The target is a DUF192 domain-containing protein from Halobacteriovorax.

Target sequence: MIKFITHKTPMLIKNVILISLFLACGASSATEAGIFKGRKYVVLSTSEGKEIQTVLAISEKNKNQGLSGIKKKSFKKNHAMLFHYKKDGMRKFWMPNTYFDLDIFFLDAKLEVKYVERNVPHHPGFSEPPAIYRTKVYFSRHVLEMRSDSDLARKIKPGHKLNLKKGFFP

Starting nanobody (VHH), numbered sequentially along the chain: QVQLVESGGGLVQAGGSLRLSCAASGSIARIMAIGWYRQAPGKERELVAAIIFRDRKTYYADSVKGRFTISRDNAKNTVYLQMNSLKPEDTAVYYCAAMLWGDTYEYWGQGTQVTVSS

The predicted pose of the binder on its target:
């Protein structure tokens, strides 16, 4: 008998509150194109008023897909993906099938940054070795991902609160 | 691989106390954190307390702060949840979950029922 632990053995990954895979989305950088097309999104801002075009990953499918397969040109320096959770949890993230480094922000329910991991290395494809980096475990509500080479992302620090400027935040 | 076994649940009067245990076996050296979750009937599972093993940082949900205490006995590979001043709304199945270094998913126990009567 062949025991395939297929990667779609959903029982082991069902509680993906702490684990994410990413979906390819190859469209343009406009909010109605690329990773935003057909997706819920908001505009967040920093205290200085800098705007962040933020696609929401709400469903387990969208959280599992994340930024997987997304090309750098399709995810601009003022773009973000917010992994939305209804409850606080233990968060550990990894970035299989990614093509640019990310800063990963761990946010509370009020969108205050509690923790950040900077320059989290990308990993083309799903194969290990080489090992896919996993973050430390953090306690947070939401998780926000931005490009590491974004000057905007580098100015966002623990203690900063992001404000909802546009859209519906669930 | 890790196996987690919860114990210490039961029926208790409001205002009472219980101590839950989460005993870990298997690849325990790789455990980074253990959290206690609860799920009441018709509700989503929620994290109520957690501890990071390396630095002992803890988390408590607002609904249990000051009443619940998470602790760890390294010698016994067991994490405890001391639950004081219990309320009927604390009634739930309580689960422990472990996050291991190198794995992409949590390991879950089978759960233990806590019932708080008024």
């Amino acid at each position: 008998m062949i025991k395939f632990i297929t990667h779609k053995t959903p029982m082991l990954i069902k509680n993906v509150i702490l684990i994410s895979l990413f979906l390819a989305c190859g469209a343009s950088s406009a909010t109605e194109a690329g990773i935003f097309k057909g997706r819920k999104y908001v505009v967040l801002s920093t205290s200085e008023g800098k705007e962040i075009q933020t696609v929401l990953a709400i469903s387990e499918k969208n959280k599992n897909q994340g930024l997987s397969g997304i090309k750098k040109k399709s995810f601009k320096k003022n773009h973000a993906m917010l992994f939305h959770y209804k409850k606080d949890g233990m968060r550990k993230f990894w970035m299989p099938n990614t093509y640019f480094d990310l800063d990963i922000f761990f946010l509370d329910a009020k969108l205050e940054v509690k923790y950040v991991e900077r320059n989290v290395p990308h990993h083309p494809g799903f194969s290990e070795p080489p090992a896919i980096y996993r973050t430390k475990v953090y306690f947070s509500r939401h998780v926000l991902e931005m490009r590491s080479d974004s000057d905007l992302a580098r100015k966002i620090k623990p203690g900063h609160k992001l404000n909802l400027k546009k859209g519906f935040f669930p | 691989q890790v196996q987690l076994v919860e114990s210490g649940g039961g029926l208790v009067q409001a205002g009472g106390s219980l101590r839950l245990s989460c005993a870990a076996s298997g690849s325990i050296a790789r455990i980074m954190a253990i959290g206690w979750y609860r799920q009441a009937p018709g509700k989503e599972r929620e994290l109520v307390a957690a501890i990071i093993f390396r630095d002992r940082k803890t988390y408590y949900a607002d609904s249990v702060k000051g009443r619940f205490t998470i602790s760890r006995d390294n010698a016994k590979n067991t994490v405890y949840l001391q639950m004081n001043s219990l309320k009927p709304e604390d009634t739930a199945v309580y689960y422990c979950a472990a996050m291991l270094w190198g794995d992409t998913y949590e390991y879950w126990g089978q759960g233990t029922q806590v019932t708080v009567s008024s």

The structures and binding effects described here are predictions from modelled interfaces, and none has been measured.

## Trial 1: G35L and Y105R

The binder mutations G35L in CDR1 and Y105R in CDR3 together give a large predicted loss against the starting design, which serves as the reference. Binder Gly35 originally grazes target Met90, while binder Tyr105 has no consistent partner. The double mutant cannot be placed reliably on the target, so its contacts are unknown. One mutation adds bulk near the interface and the other adds charge, but this trial cannot separate their effects. Neither is kept.

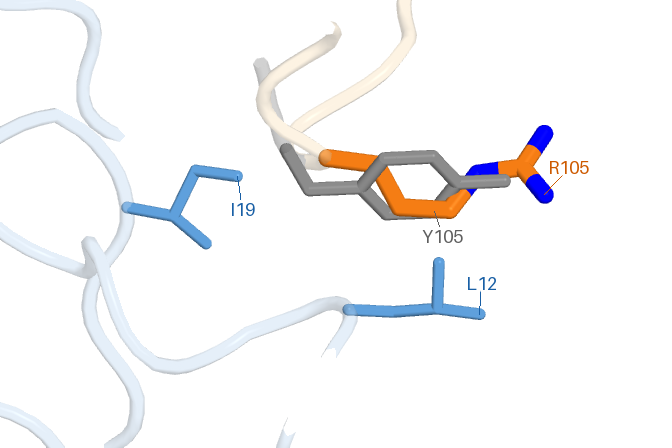
Y105R near target Leu12 and Ile19, with the variant overlaid on the reference pose and, as in all close-ups, the old side chain gray, the new one orange and target residues blue. Dashes in these pictures mark polar contacts in a single prediction; the discussion ignores those that don't recur across predictions.

## Trial 2: Y105H

With Y105H alone, the modelled interface is essentially unchanged in quality. The binder repositions, but histidine, like the tyrosine it replaces, finds no lasting contact with the target. A smaller, more polar ring appears to be tolerated because this side chain contributes little here. The reference keeps Tyr105.

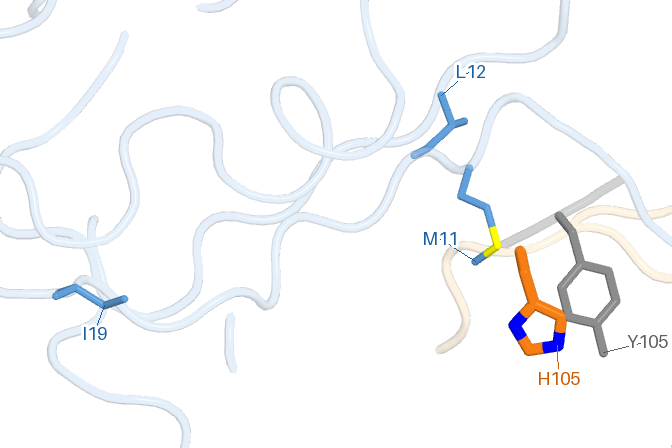
Y105H with target Met11, Leu12 and Ile19.

## Trial 3: Y59H and G102W

Pairing Y59H in CDR2 with G102W in CDR3 yields no clear predicted gain or loss. In the reference, binder Tyr59 hydrogen-bonds to target Asp88 and rests against both Asp88 and Phe139. The shorter histidine retains only the Phe139 contact.

At binder position 102, tryptophan preserves the backbone hydrogen bond to target Arg134 and adds side-chain contact with Ala131 and Arg134. The binder also moves, and its Trp101 gains a backbone hydrogen bond to target Lys92. The additions in CDR3 may offset the loss at Asp88, although neither mutation is tested alone. Both are set aside.

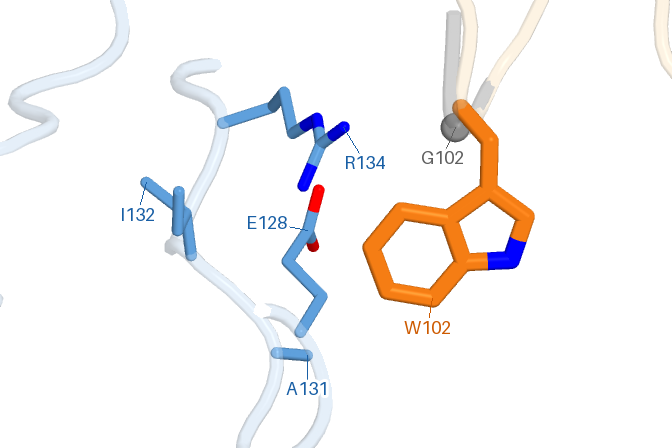
G102W with target Glu128, Ala131, Ile132 and Arg134.

## Trial 4: G102R

G102R improves the modelled interface. Binder Gly102 offers only a backbone hydrogen bond to target Arg134. Arginine keeps this bond and, in a shifted pose, reaches target Glu128 to form a salt bridge. It also brings its positive charge close to that of Arg134, which is ordinarily unfavorable. A plausible reading is that attraction to the glutamate outweighs the repulsion. This variant becomes the reference.

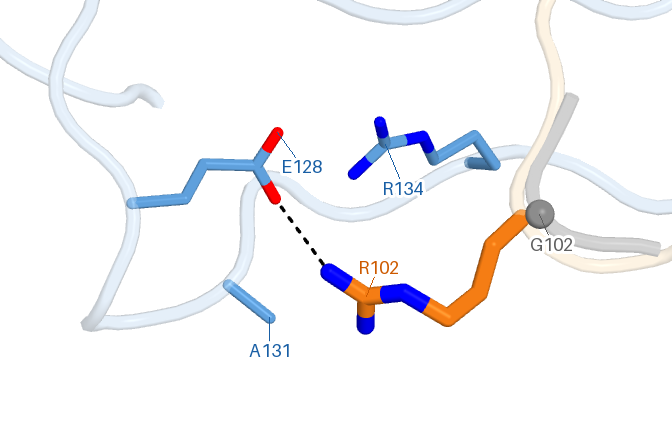
G102R with target Glu128, Ala131 and Arg134.

## Trial 5: K57M

The CDR2 mutation K57M brings a predicted loss. Binder Lys57 has no persistent target contact, and the uncharged methionine only brushes target Tyr115 and Phe139. The binder settles differently, so that its Leu47 gains contact with target Asp88 while its Arg102 loses the backbone hydrogen bond to target Arg134. Marginal hydrophobic contact seems poor compensation for disturbing CDR3. Lys57 is retained.

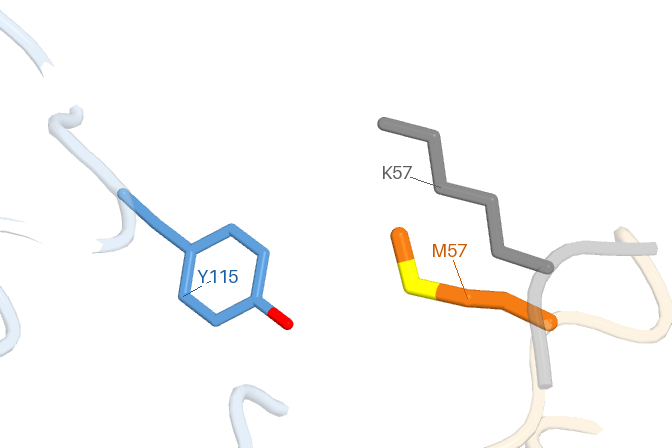
K57M with target Tyr115.

## Trial 6: I34M

For I34M, in CDR1, the result is a predicted gain. Both isoleucine and methionine make only glancing contact with target Met90, and binder Tyr37 loses its packing against that residue. These contacts do not explain the improvement. Position 34 usually points into a nanobody's core, so an unbranched side chain might subtly adjust the binding face, but this is conjecture. Met34 joins Arg102 in the reference.

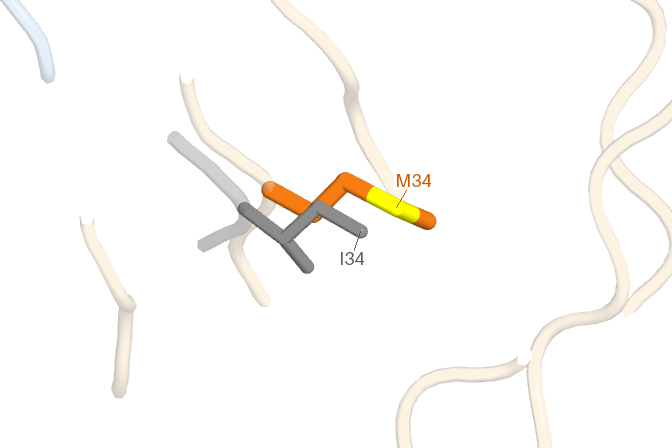
I34M, with no target residue near enough to be drawn.

## Trial 7: T104V

When T104V is introduced into CDR3, the modelled interface improves. Binder Thr104 lies against target Trp94, and valine keeps that contact. The two side chains are nearly the same shape, but valine has a methyl group in place of the hydroxyl. The gain probably comes from presenting a wholly nonpolar surface to the tryptophan ring, which avoids the cost of partly burying a polar group. Val104 is carried forward.

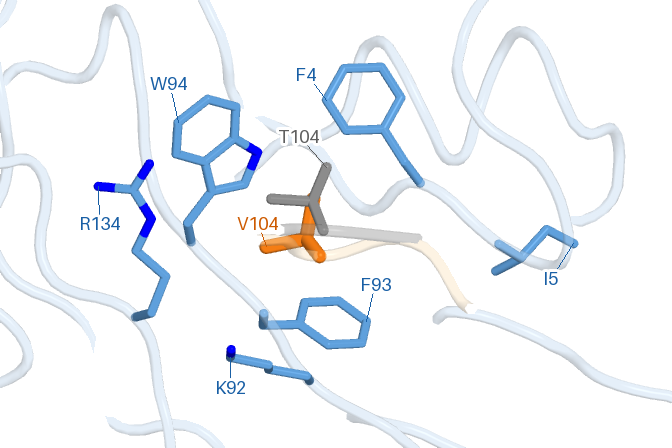
T104V with target Phe4, Ile5, Lys92, Phe93, Trp94 and Arg134.

## Trial 8: Y59S

Y59S causes the modelled interface to deteriorate sharply. Serine at this CDR2 position still touches target Phe139, but the hydrogen bond and packing with target Asp88 both disappear, and the binder changes position. Although serine also has a hydroxyl, it holds that group much closer to the backbone. Tyrosine's ring appears to supply both the reach to Asp88 and a broad surface for packing. The reference keeps Tyr59.

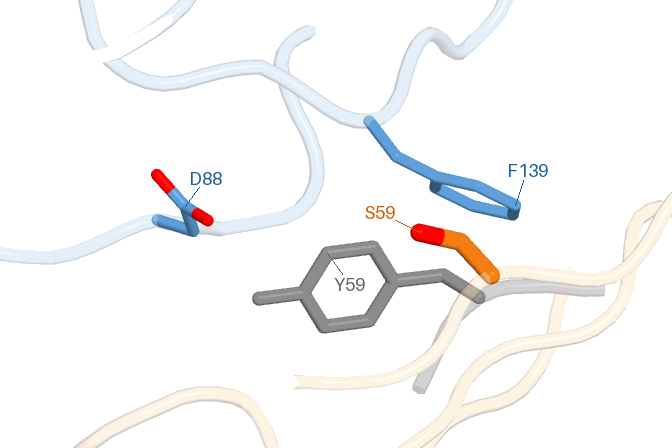
Y59S with target Asp88 and Phe139.

## Trial 9: G35L

On its own, G35L produces a large predicted loss. Binder Gly35 lightly touches target Met90, and with leucine there the model again finds no dependable binding arrangement. Glycine probably leaves room for the methionine, which a leucine would crowd. The mutation is therefore sufficient to disrupt the modelled complex and could account for trial 1, though the effect of Y105R remains unknown. Gly35 stays.

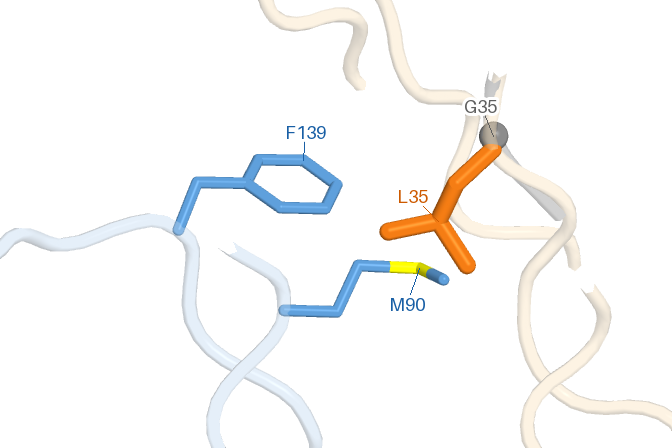
G35L near target Met90 and Phe139, with the variant overlaid on the reference pose.

## Trial 10: Y105G

Y105G leaves the modelled interface about as favorable as before. Neither tyrosine nor glycine at this CDR3 position engages the target consistently, although binder Met99 picks up a contact with target Arg91. That the whole side chain can be removed at no evident cost supports the idea that Tyr105 carries little of the interface. The reference is unchanged.

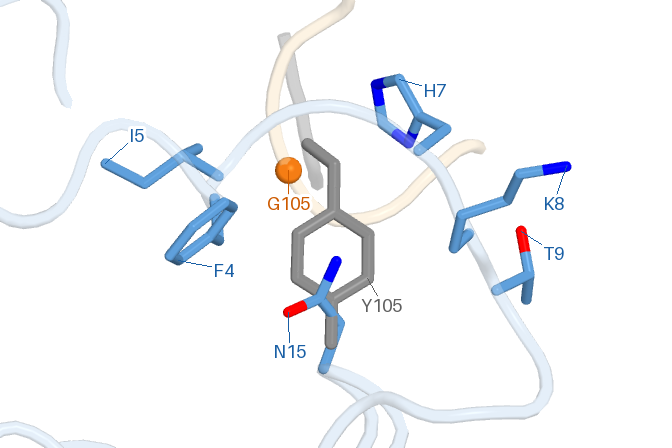
Y105G with target Phe4, Ile5, His7, Lys8, Thr9 and Asn15.

## Trial 11: Y105H and E106P

Together, the CDR3 mutations Y105H and E106P give a predicted gain. Binder His105 now lies against target Phe4 and Thr6, where tyrosine had no stable partner. Binder Pro106 gives up the glutamate's faint contact with target Met90 and makes no regular contact of its own. Nearby, binder Val104 extends its packing to target Lys92 and Phe93.

Proline restricts the backbone and may hold this end of CDR3 in a shape that fits the target more closely. Y105H was neutral in trial 2, but that was on an earlier design, and E106P is never tested alone. The gain therefore belongs to the pair, and both enter the reference.

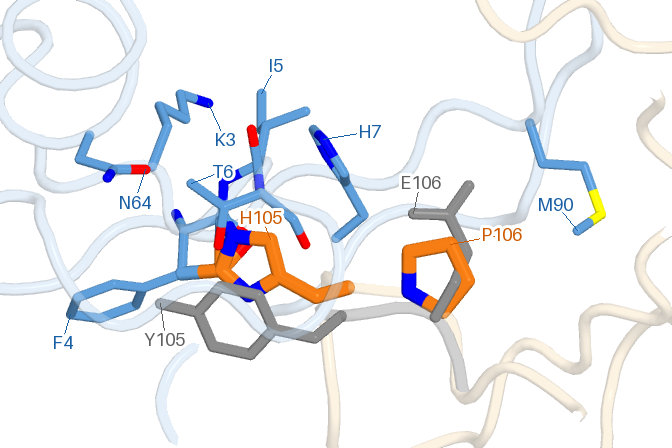
Y105H and E106P with target Lys3, Phe4, Ile5, Thr6, His7, Asn64 and Met90.

## Trial 12: A97M

With A97M at the base of CDR3, the modelled interface deteriorates severely. Binder Ala97 only skims target Met90, whereas methionine presses against it. Elsewhere, binder Tyr37 loses contact with target Gly89, Tyr59 loses its packing with target Asp88, and Val104 loses contact with target Lys92. The longer side chain seems to act as a wedge, making local contact at the expense of the surrounding fit. As at position 35, a small residue appears to suit the space beside Met90, and Ala97 is kept.

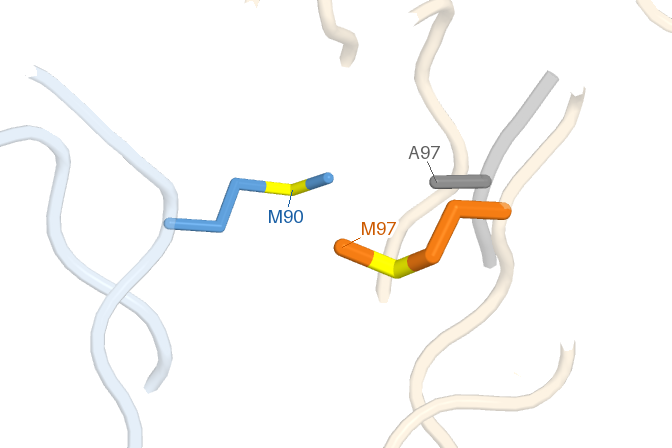
A97M with target Met90.

## Trial 13: H105N

H105N is roughly neutral in the prediction. Asparagine at this binder position gives up the histidine's contacts with target Phe4 and Thr6 and forms no durable replacements. Those contacts thus appear dispensable and are unlikely to be the main source of the gain in trial 11. With no advantage to the mutation, His105 remains.

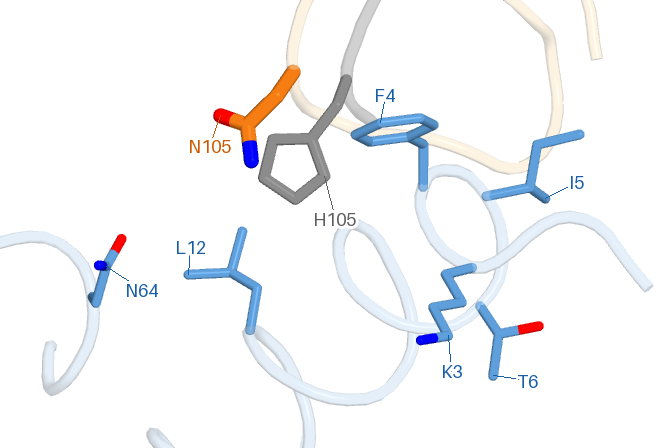
H105N with target Lys3, Phe4, Ile5, Thr6, Leu12 and Asn64.

## Trial 14: W101Y

The CDR3 mutation W101Y makes no appreciable difference to the modelled interface. Binder Trp101 hydrogen-bonds to target Lys92 through the backbone, and tyrosine does the same. Since the interaction does not use the ring, exchanging one aromatic side chain for another would be expected to matter little. The reference retains Trp101.

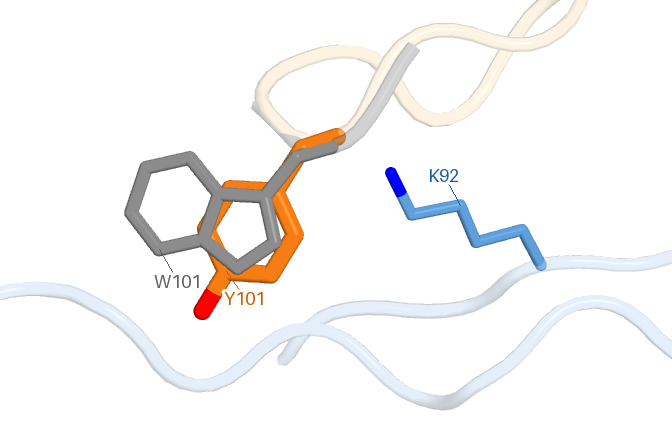
W101Y with target Lys92.

## Trial 15: L100M

After L100M, the modelled interface neither improves nor deteriorates noticeably. This CDR3 position also meets target Lys92 through a backbone hydrogen bond, which survives the mutation. Leucine and methionine are similarly sized and nonpolar, and either seems compatible with the loop shape needed for that bond. Leu100 stays in place.

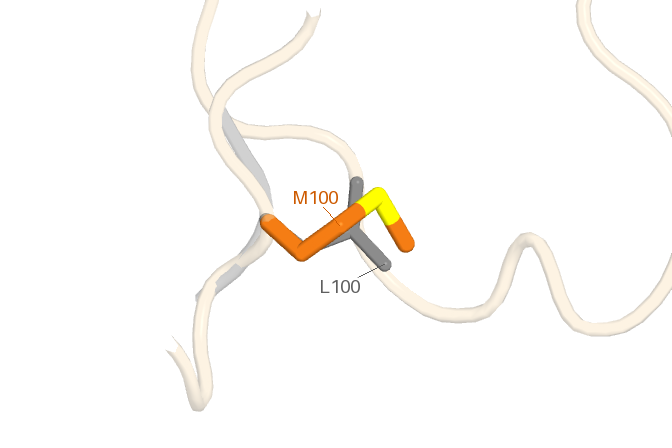
L100M, with no target residue close enough to appear.

## Trial 16: Y59D

Y59D results in a predicted loss. Aspartate at this CDR2 position keeps contact with target Phe139 and forms a salt bridge with target Lys114, but loses tyrosine's hydrogen bond and packing with target Asp88. In the binder framework, Glu46 gains a salt bridge with target Lys87, and Leu47 forms a main-chain hydrogen bond with Asp88. These additions may explain why the loss is milder than with serine, but they apparently cannot replace the tyrosine. The mutation is discarded.

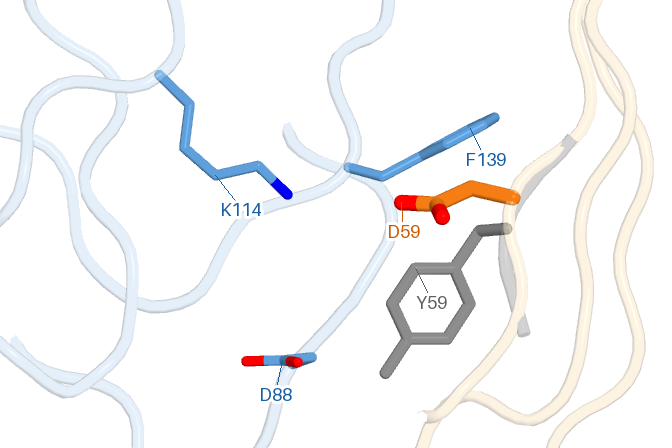
Y59D with target Asp88, Lys114 and Phe139.

## The final design

The best design overall is the reference established in trial 11. It carries I34M, G102R, T104V, Y105H and E106P, which amount to a large predicted gain over the start, and its interface is modelled with confidence.

Final sequence: QVQLVESGGGLVQAGGSLRLSCAASGSIARIMAMGWYRQAPGKERELVAAIIFRDRKTYYADSVKGRFTISRDNAKNTVYLQMNSLKPEDTAVYYCAAMLWRDVHPYWGQGTQVTVSS

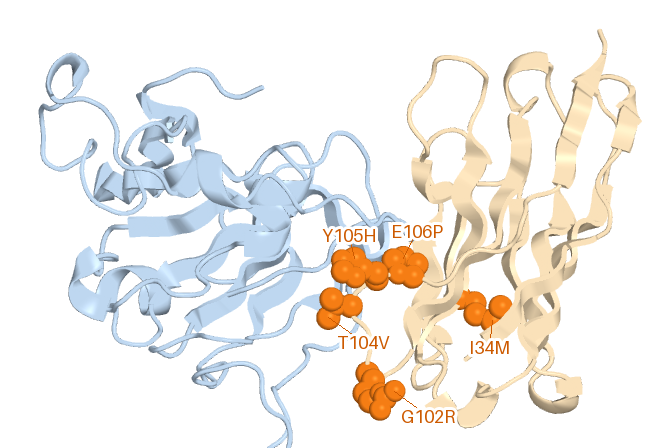
The final complex, with the target pale blue, the binder pale orange and the side chains that differ from the start shown as orange spheres.

## What this target wants from a binder

The predictions favor a binder that covers the target strands bearing Met90, Lys92 and Phe139, together with the neighboring loops. Nonpolar binder residues Met32, Ala33, Ala50, Ile52 and Met99 collectively cover target Met90, Val137 and Phe139. In the framework, Tyr37 hydrogen-bonds to the backbone of target Met90, Leu47 meets Asp88 and Gly89, and the acidic Glu44 and Glu46 face Lys86 and Lys87. These binder residues are never varied, so their roles rest on the modelled structure alone.

Among the tested positions, 59 favors tyrosine, which spans target Asp88 and Phe139. Position 104 favors a compact nonpolar residue, with valine nestling among target Phe4, Lys92, Phe93 and Trp94. Binder residues 100 to 103 form backbone hydrogen bonds to target Lys92 and Arg134, and conservative replacements are tolerated at 100 and 101. Arginine is favored at 102, although its salt bridge to Glu128 is not an established feature of the final model. Met34 and the His105–Pro106 pair also bring predicted gains, while position 105 itself accepts varied side chains.

The predictions argue against adding bulk at binder positions 35 and 97 beside target Met90, shortening Tyr59 to serine or aspartate, and exchanging Lys57 for methionine. They favor preserving the fit across the whole binding face over adding a local contact that disturbs it.